# A helical minibinder against a Wzt C-terminal domain

The binder covered a patch of β-strands and neighbouring loops on a Wzt C-terminal domain-containing protein from an unclassified Rathayibacter. This surface mixed nonpolar side chains with serines, threonines, charged groups and exposed backbone.

Target sequence: MLGAPTLDAPPHLVLDGSAVRLAPARGSVAVITFWMQFHNSGTAALHDLALFCGSFTDGSGVELDYDEAPVTVVGRPERVAPGAGFVAVAHYTIAPLRAPRMLRHSIVLRGRTSDDRPFTDVAALEVHVDPRRTPEVRFRPPMAGSDTLRWR

Starting binder: MTKEEKEELIKRGKKTLKKFDNLMKEIKKAGIDIDDWPFLKYLVKYAEYFREKLEEFEKTDDPEEYIEALVDFIQLVSVGKKFVKGLKQ

Folding the sequences together gives this model.
Amino acid sequence: MLGAPTLDAPPHLVLDGSAVRLAPARGSVAVITFWMQFHNSGTAALHDLALFCGSFTDGSGVELDYDEAPVTVVGRPERVAPGAGFVAVAHYTIAPLRAPRMLRHSIVLRGRTSDDRPFTDVAALEVHVDPRRTPEVRFRPPMAGSDTLRWR
Amino acid sequence: MTKEEKEELIKRGKKTLKKFDNLMKEIKKAGIDIDDWPFLKYLVKYAEYFREKLEEFEKTDDPEEYIEALVDFIQLVSVGKKFVKGLKQ
Repeated sequence: MLGAPTLDAPPHLVLDGSAVRLAPARGSVAVITFWMQFHNSGTAALHDLALFCGSFTDGSGVELDYDEAPVTVVGRPERVAPGAGFVAVAHYTIAPLRAPRMLRHSIVLRGRTSDDRPFTDVAALEVHVDPRRTPEVRFRPPMAGSDTLRWR
Repeated sequence: MTKEEKEELIKRGKKTLKKFDNLMKEIKKAGIDIDDWPFLKYLVKYAEYFREKLEEFEKTDDPEEYIEALVDFIQLVSVGKKFVKGLKQ
């Protein structure tokens, strides 16, 4: 009972890698661009995919003020075969960062297997943003507690 | 940790629970069956877990386990709002 709840099923989409860029935008805001690469690690084709990204939250539970653009899925596959992948790009417009931050970010993927059964995969990330350096991404231990959600 | 810092962390947790409760009302109003969606089932379970961590934190001064749960819960509720909006089209 002390541990966080876990998902009941293994993940179907695996986040293979990500990159983040912090760029100044004109005016008083900055843009975080986040690239996410996924692949289908299961044995069934996946369809009806949707990706939902949470806000950025610091280590004390304060959310960044931001405006988000819709997540762009490059290639927009209607069907992702076993082993196949795709890339998602998210953009967040935020107030300029004045100091290095470690931000928590969560990603939920929703879809259906070839037998129309719905699934969910959850990934948690730590994004280390420094306005003077190239940002870094580290993967948190999975909120679901499954070894299949960890990056290897 | 100061009493003011503890009170602020509790306030953030209660605010997030209110957002979760509002989301649950939206789900019911929209006719969405939580049991059809693994993420929504997970979110409900996480809210129960978070309530336990909040109650524990109110009795103690050890914030680390609570803050971890709080940050994760804030993230899950934030994504949950978008997830539910996507189901309503």

The 89-residue binder laid its third helix across the strands and adjoining loops. Its second helix met the target's N-terminal loop, and its first reached the loop around target Ser60. All structures and outcomes here were predicted computationally, and none was tested by experiment.

## 1. D36E and Y42L

Together, D36E and Y42L gave a far better predicted binder, which became the working design. Binder Asp36 had only grazed target Pro118, whereas the longer glutamate rested against it and formed a salt bridge with target Arg112. Binder Leu42 kept the tyrosine's contacts with target Pro5, Thr6 and Leu7. This round alone could not divide the credit.

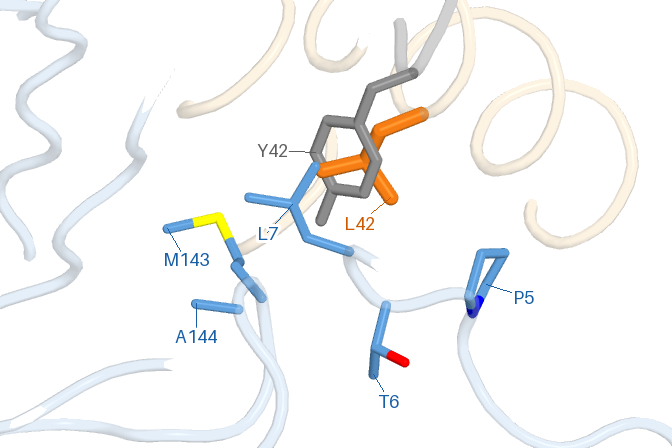
Y42L beside target Pro5, Thr6 and Leu7, with the old side chain gray, the new one orange and target residues blue. Each close-up shows one of several predicted models, with close polar atoms joined by dashes; a bond that most other predictions lack is treated as absent in the text.

## 2. S78N

With S78N, predicted binding was much weaker, and serine stayed. Binder Ser78 had hydrogen-bonded to the backbone and side chain of target Ser55. Asparagine bonded to the side chains of target Ser55 and Glu63 but lost the backbone bond, and salt bridges to target Arg112 and Arg140 disappeared elsewhere. The larger residue may have unsettled a close fit.

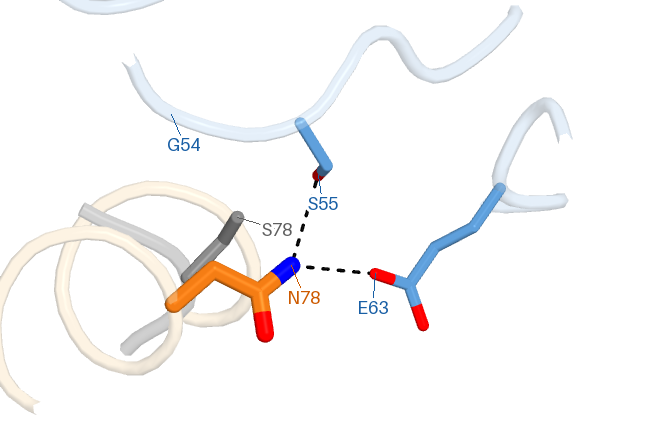
S78N beside target Gly54, Ser55 and Glu63.

## 3. L42D

L42D made the design far less likely to bind, by the model, and was discarded. Binder Leu42 had lain against target Pro5, Thr6 and Leu7, but the variant could not be placed reliably. Burying a carboxylate against this largely nonpolar stretch was probably costly.

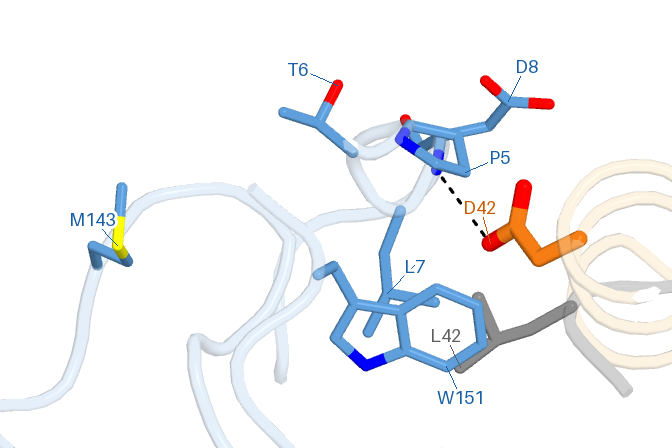
L42D near target Pro5, Thr6, Leu7 and Asp8.

## 4. Y46V and V79S

Y46V with V79S sharply decreased predicted affinity, and neither was kept. Binder Tyr46 had covered target Ala4 and Pro5, while binder Val79 sat among target Phe52, Cys53, Gly54 and Val108. The variant had no dependable binding geometry. Both mutations removed nonpolar surface, so either could have been responsible.

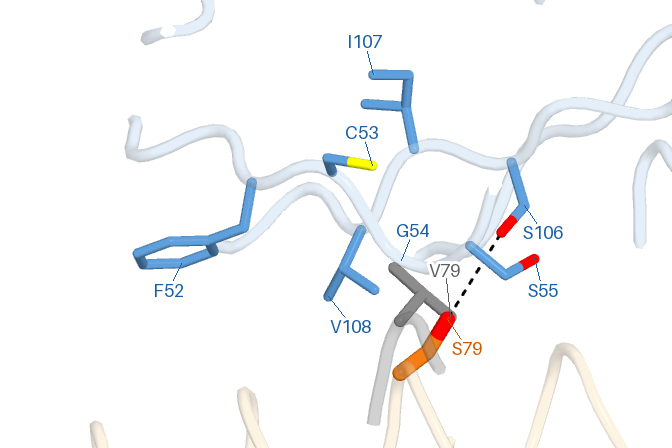
V79S among target Phe52, Cys53, Gly54 and Val108.

## 5. L76R

The L76R variant was expected to be a much weaker binder and was set aside. Like leucine, the arginine touched target Met143, and it added a hydrogen bond to that residue's backbone. However, binder Val79 lost contact with target Phe52 and Cys53, suggesting that the long, charged side chain disturbed nearby packing.

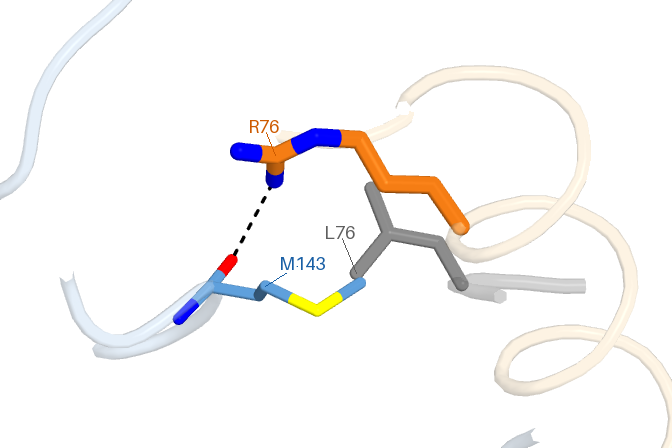
L76R next to target Met143.

## 6. L42Y

L42Y, which restored the starting residue, gave a poorer predicted binder, so leucine remained. Tyrosine still met target Pro5, Thr6 and Leu7 and hydrogen-bonded to the backbone of target Ala144, but binder Phe83 lost contact with target Thr120. Because binder Glu36 was still present, this round showed that leucine had a benefit of its own, perhaps by letting the helices seat more closely.

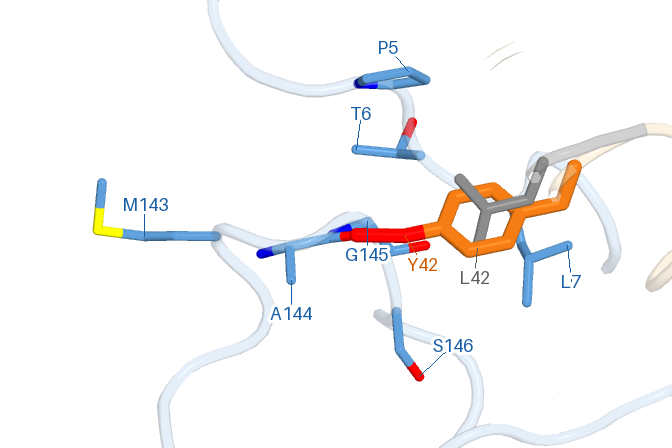
L42Y with target Pro5, Thr6, Leu7 and Ala144.

## 7. I67A and Q75E

Predicted binding became far weaker with I67A and Q75E, and both were dropped. Binder Ile67 had only brushed target Gly59 and Ser60, and alanine made no consistent contact. Binder Gln75 had hydrogen-bonded to target Ser55, Thr57, His105 and Ser106. Glutamate exchanged that network for a salt bridge with target Arg104, while binder Lys19 and Glu68 lost their salt bridges. Unlike an amide, a carboxylate cannot donate hydrogen bonds, which made Q75E a plausible cause, though it was not tested alone.

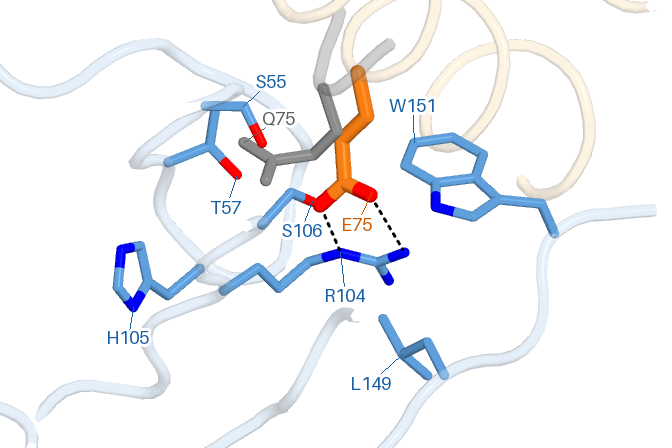
Q75E among target Ser55, Thr57, Arg104 and Ser106.

## 8. Y49W and F83L

Combining Y49W and F83L produced a much poorer predicted binder, which was not retained. Binder Trp49 kept the tyrosine's contacts with target Gly3, Ala4 and Pro5 and added hydrogen bonds to the backbone of target Leu2 and Gly3. Binder Leu83 still touched target Phe52 and Arg110 but, unlike phenylalanine, missed Val108 and Thr120. Reduced coverage of the strands may have mattered, although the mutations were not separated.

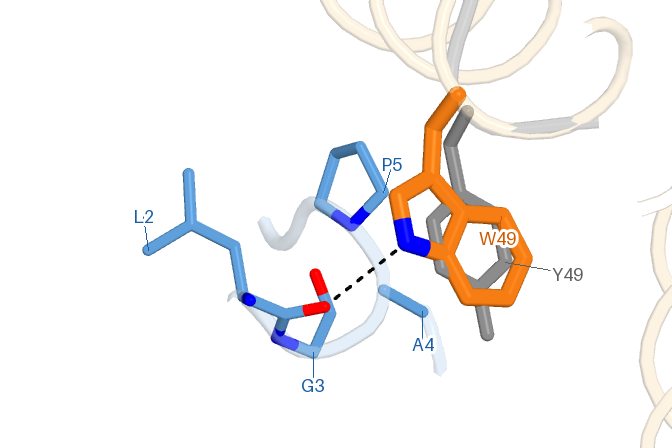
Y49W beside target Leu2, Gly3, Ala4 and Pro5.

## 9. P38S

P38S increased predicted affinity and joined the working design. Binder Pro38 had made only glancing contact with target Leu7 and Thr120. Serine hydrogen-bonded to both the backbone and side chain of that threonine. Proline has no hydrogen-bond donor, so the gain probably came from engaging polar groups already within reach.

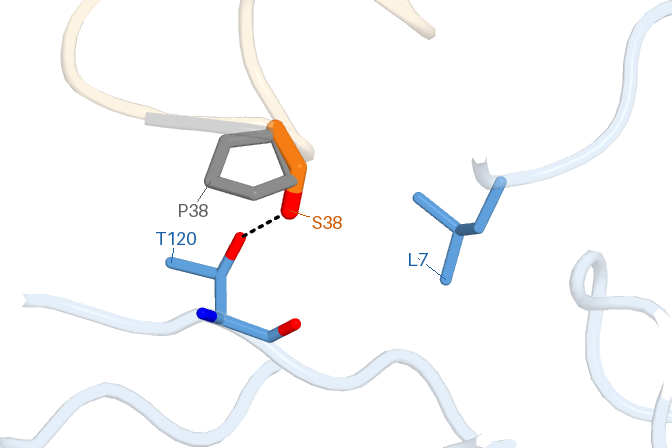
P38S near target Leu7 and Thr120.

## 10. K82R

K82R left predicted binding about the same, and lysine stayed. Both residues lay against target Phe52 and hydrogen-bonded to the backbone of target Cys53. Arginine lacked the lysine's salt bridge with target Glu68, suggesting that this ion pair was dispensable.

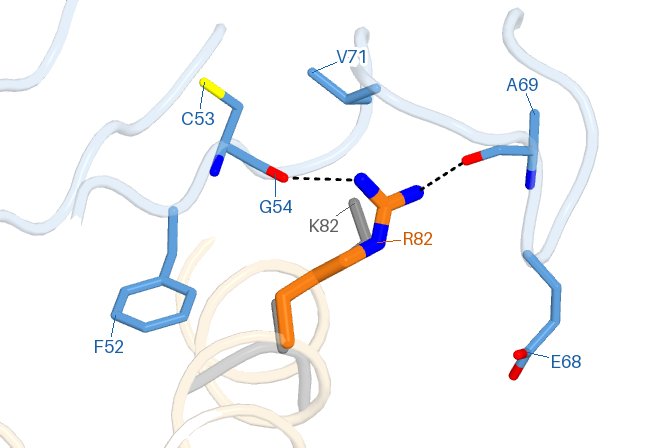
K82R with target Phe52, Cys53 and Glu68.

## 11. R12Q

By the model, the R12Q variant was far less likely to bind, so arginine was retained. Binder Arg12 had hydrogen-bonded to the backbone of target Ser60, and with glutamine the binder's placement became uncertain. The shorter, neutral side chain may have been unable to hold this loop.

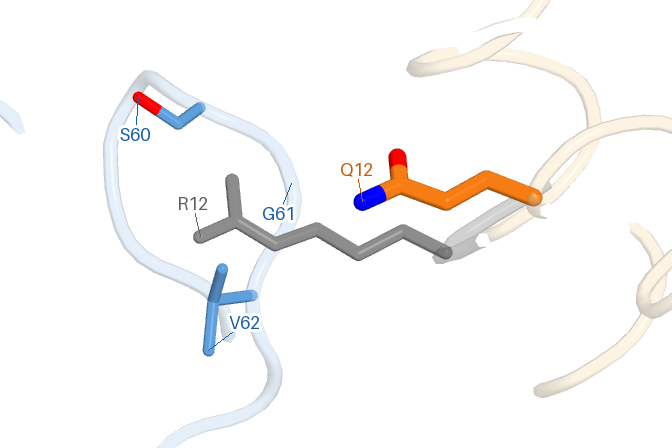
R12Q near target Ser60, Gly61 and Val62.

## 12. T2S

Predicted affinity was essentially unchanged by T2S, which was not adopted. Neither threonine nor serine at this end of the binder made lasting contact with the target.

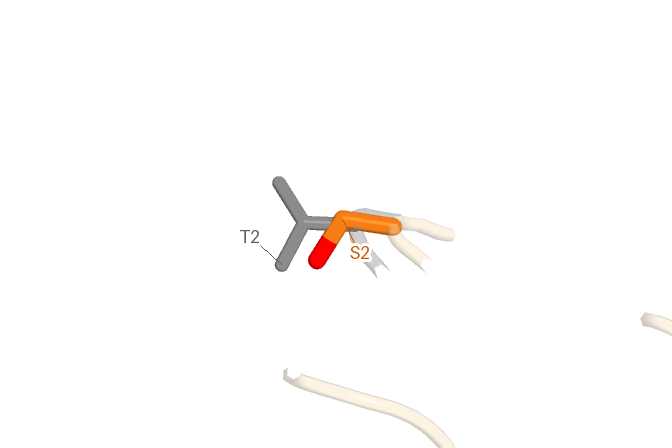
T2S, with no target residue close enough to be drawn.

## 13. Q75Y and F83Y

With Q75Y and F83Y, the design was expected to be a far weaker binder, and neither mutation went forward. No reliable arrangement of the complex emerged. A ring at binder position 75 may not have fitted the polar site around target Ser55 and Ser106, while a hydroxyl at binder position 83 may have been unwelcome near target Phe52 and Val108. Their effects could not be distinguished.

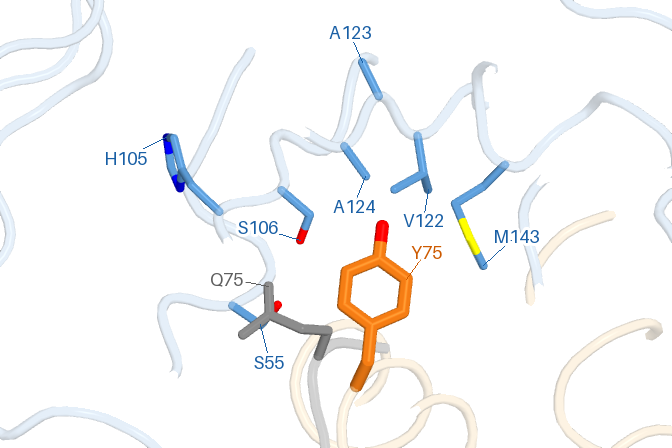
Q75Y near target Ser55, His105 and Ser106.

## 14. R12K and L42D

R12K and L42D together greatly weakened predicted binding and were rejected. The original residues had engaged the target's Ser60 backbone and N-terminal loop, respectively, but the variant's position was unresolved. L42D alone had caused a large loss in round 3, so little could be learned about lysine at binder position 12.

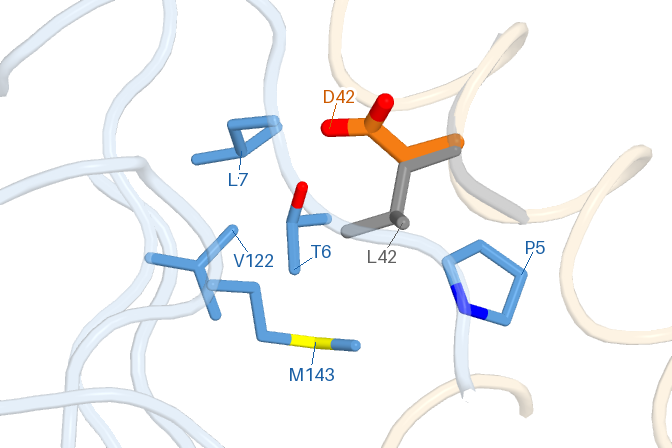
L42D near target Pro5, Thr6 and Leu7, with the variant superimposed on the earlier design's pose.

## 15. F39V and L42Q

The pair F39V and L42Q caused a large decrease in predicted affinity, leaving the working design unchanged. Binder Phe39 had spanned target Val108, Thr120 and Val122, and binder Leu42 had covered the target's N-terminal loop. The model could not position the variant with confidence. Shrinking one side chain and making the other polar probably eroded hydrophobic contact, in unknown proportions.

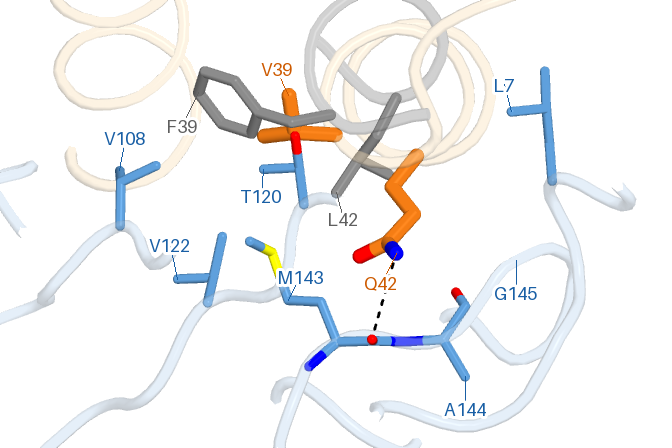
L42Q and F39V near target Leu7, Val108, Thr120 and Val122.

## 16. I74V

I74V gave a comparable predicted binder, and isoleucine stayed. Valine kept contact with target Glu63 but no longer reached target Gly61, while binder Arg12 gained contact with target Val62. The extra carbon of isoleucine appeared to matter little.

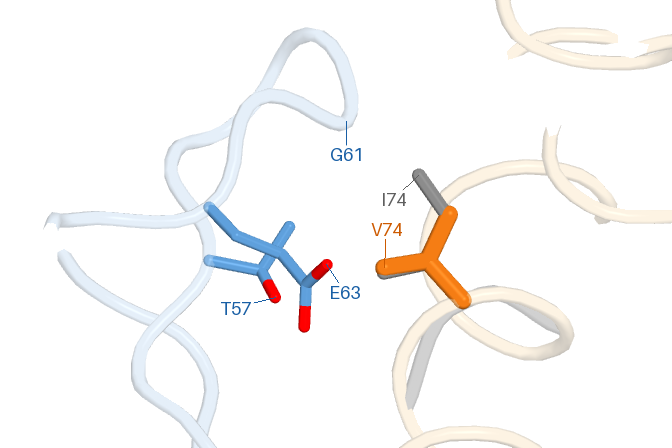
I74V beside target Thr57, Gly61 and Glu63.

## The resulting design

The best design was that of round 9, carrying D36E, P38S and Y42L. It was a far better predicted binder than the starting design, with a confidently modelled interface.

Final binder: MTKEEKEELIKRGKKTLKKFDNLMKEIKKAGIDIDEWSFLKLLVKYAEYFREKLEEFEKTDDPEEYIEALVDFIQLVSVGKKFVKGLKQ

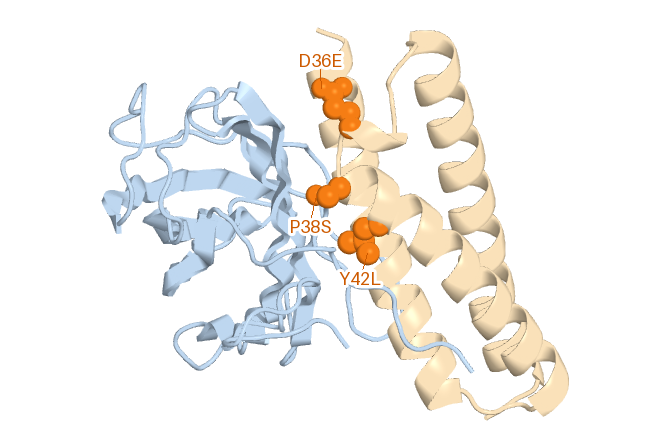
The final complex, with the target pale blue, the binder pale orange and side chains that differ from the start as orange spheres.

## What the target asked of a binder

On the binder's second helix, the predictions favored serine at position 38, bonding to target Thr120, and leucine at 42, against the target's N-terminal loop. Tyrosine at 42 was less favorable, and aspartate much less so. Binder Glu36 was never tested by a mutation of its own, and its salt bridge was absent from the final model.

The favored designs also kept binder Arg12, Gln75 and Ser78 hydrogen-bonded to target backbone, Leu76 against target Met143, and hydrophobic Phe39, Val79 and Phe83 over the target's strands. Evidence for binder positions 39, 75, 79 and 83 came only from paired mutations. Positions 2, 74 and 82 tolerated conservative changes.

The predictions argued against a negative charge at binder position 42, a positive one at 76, and giving up the bonds to target backbone at 12 and 78. New hydrogen bonds were favored when they added to the existing fit, and disfavored when established contacts were lost along the way.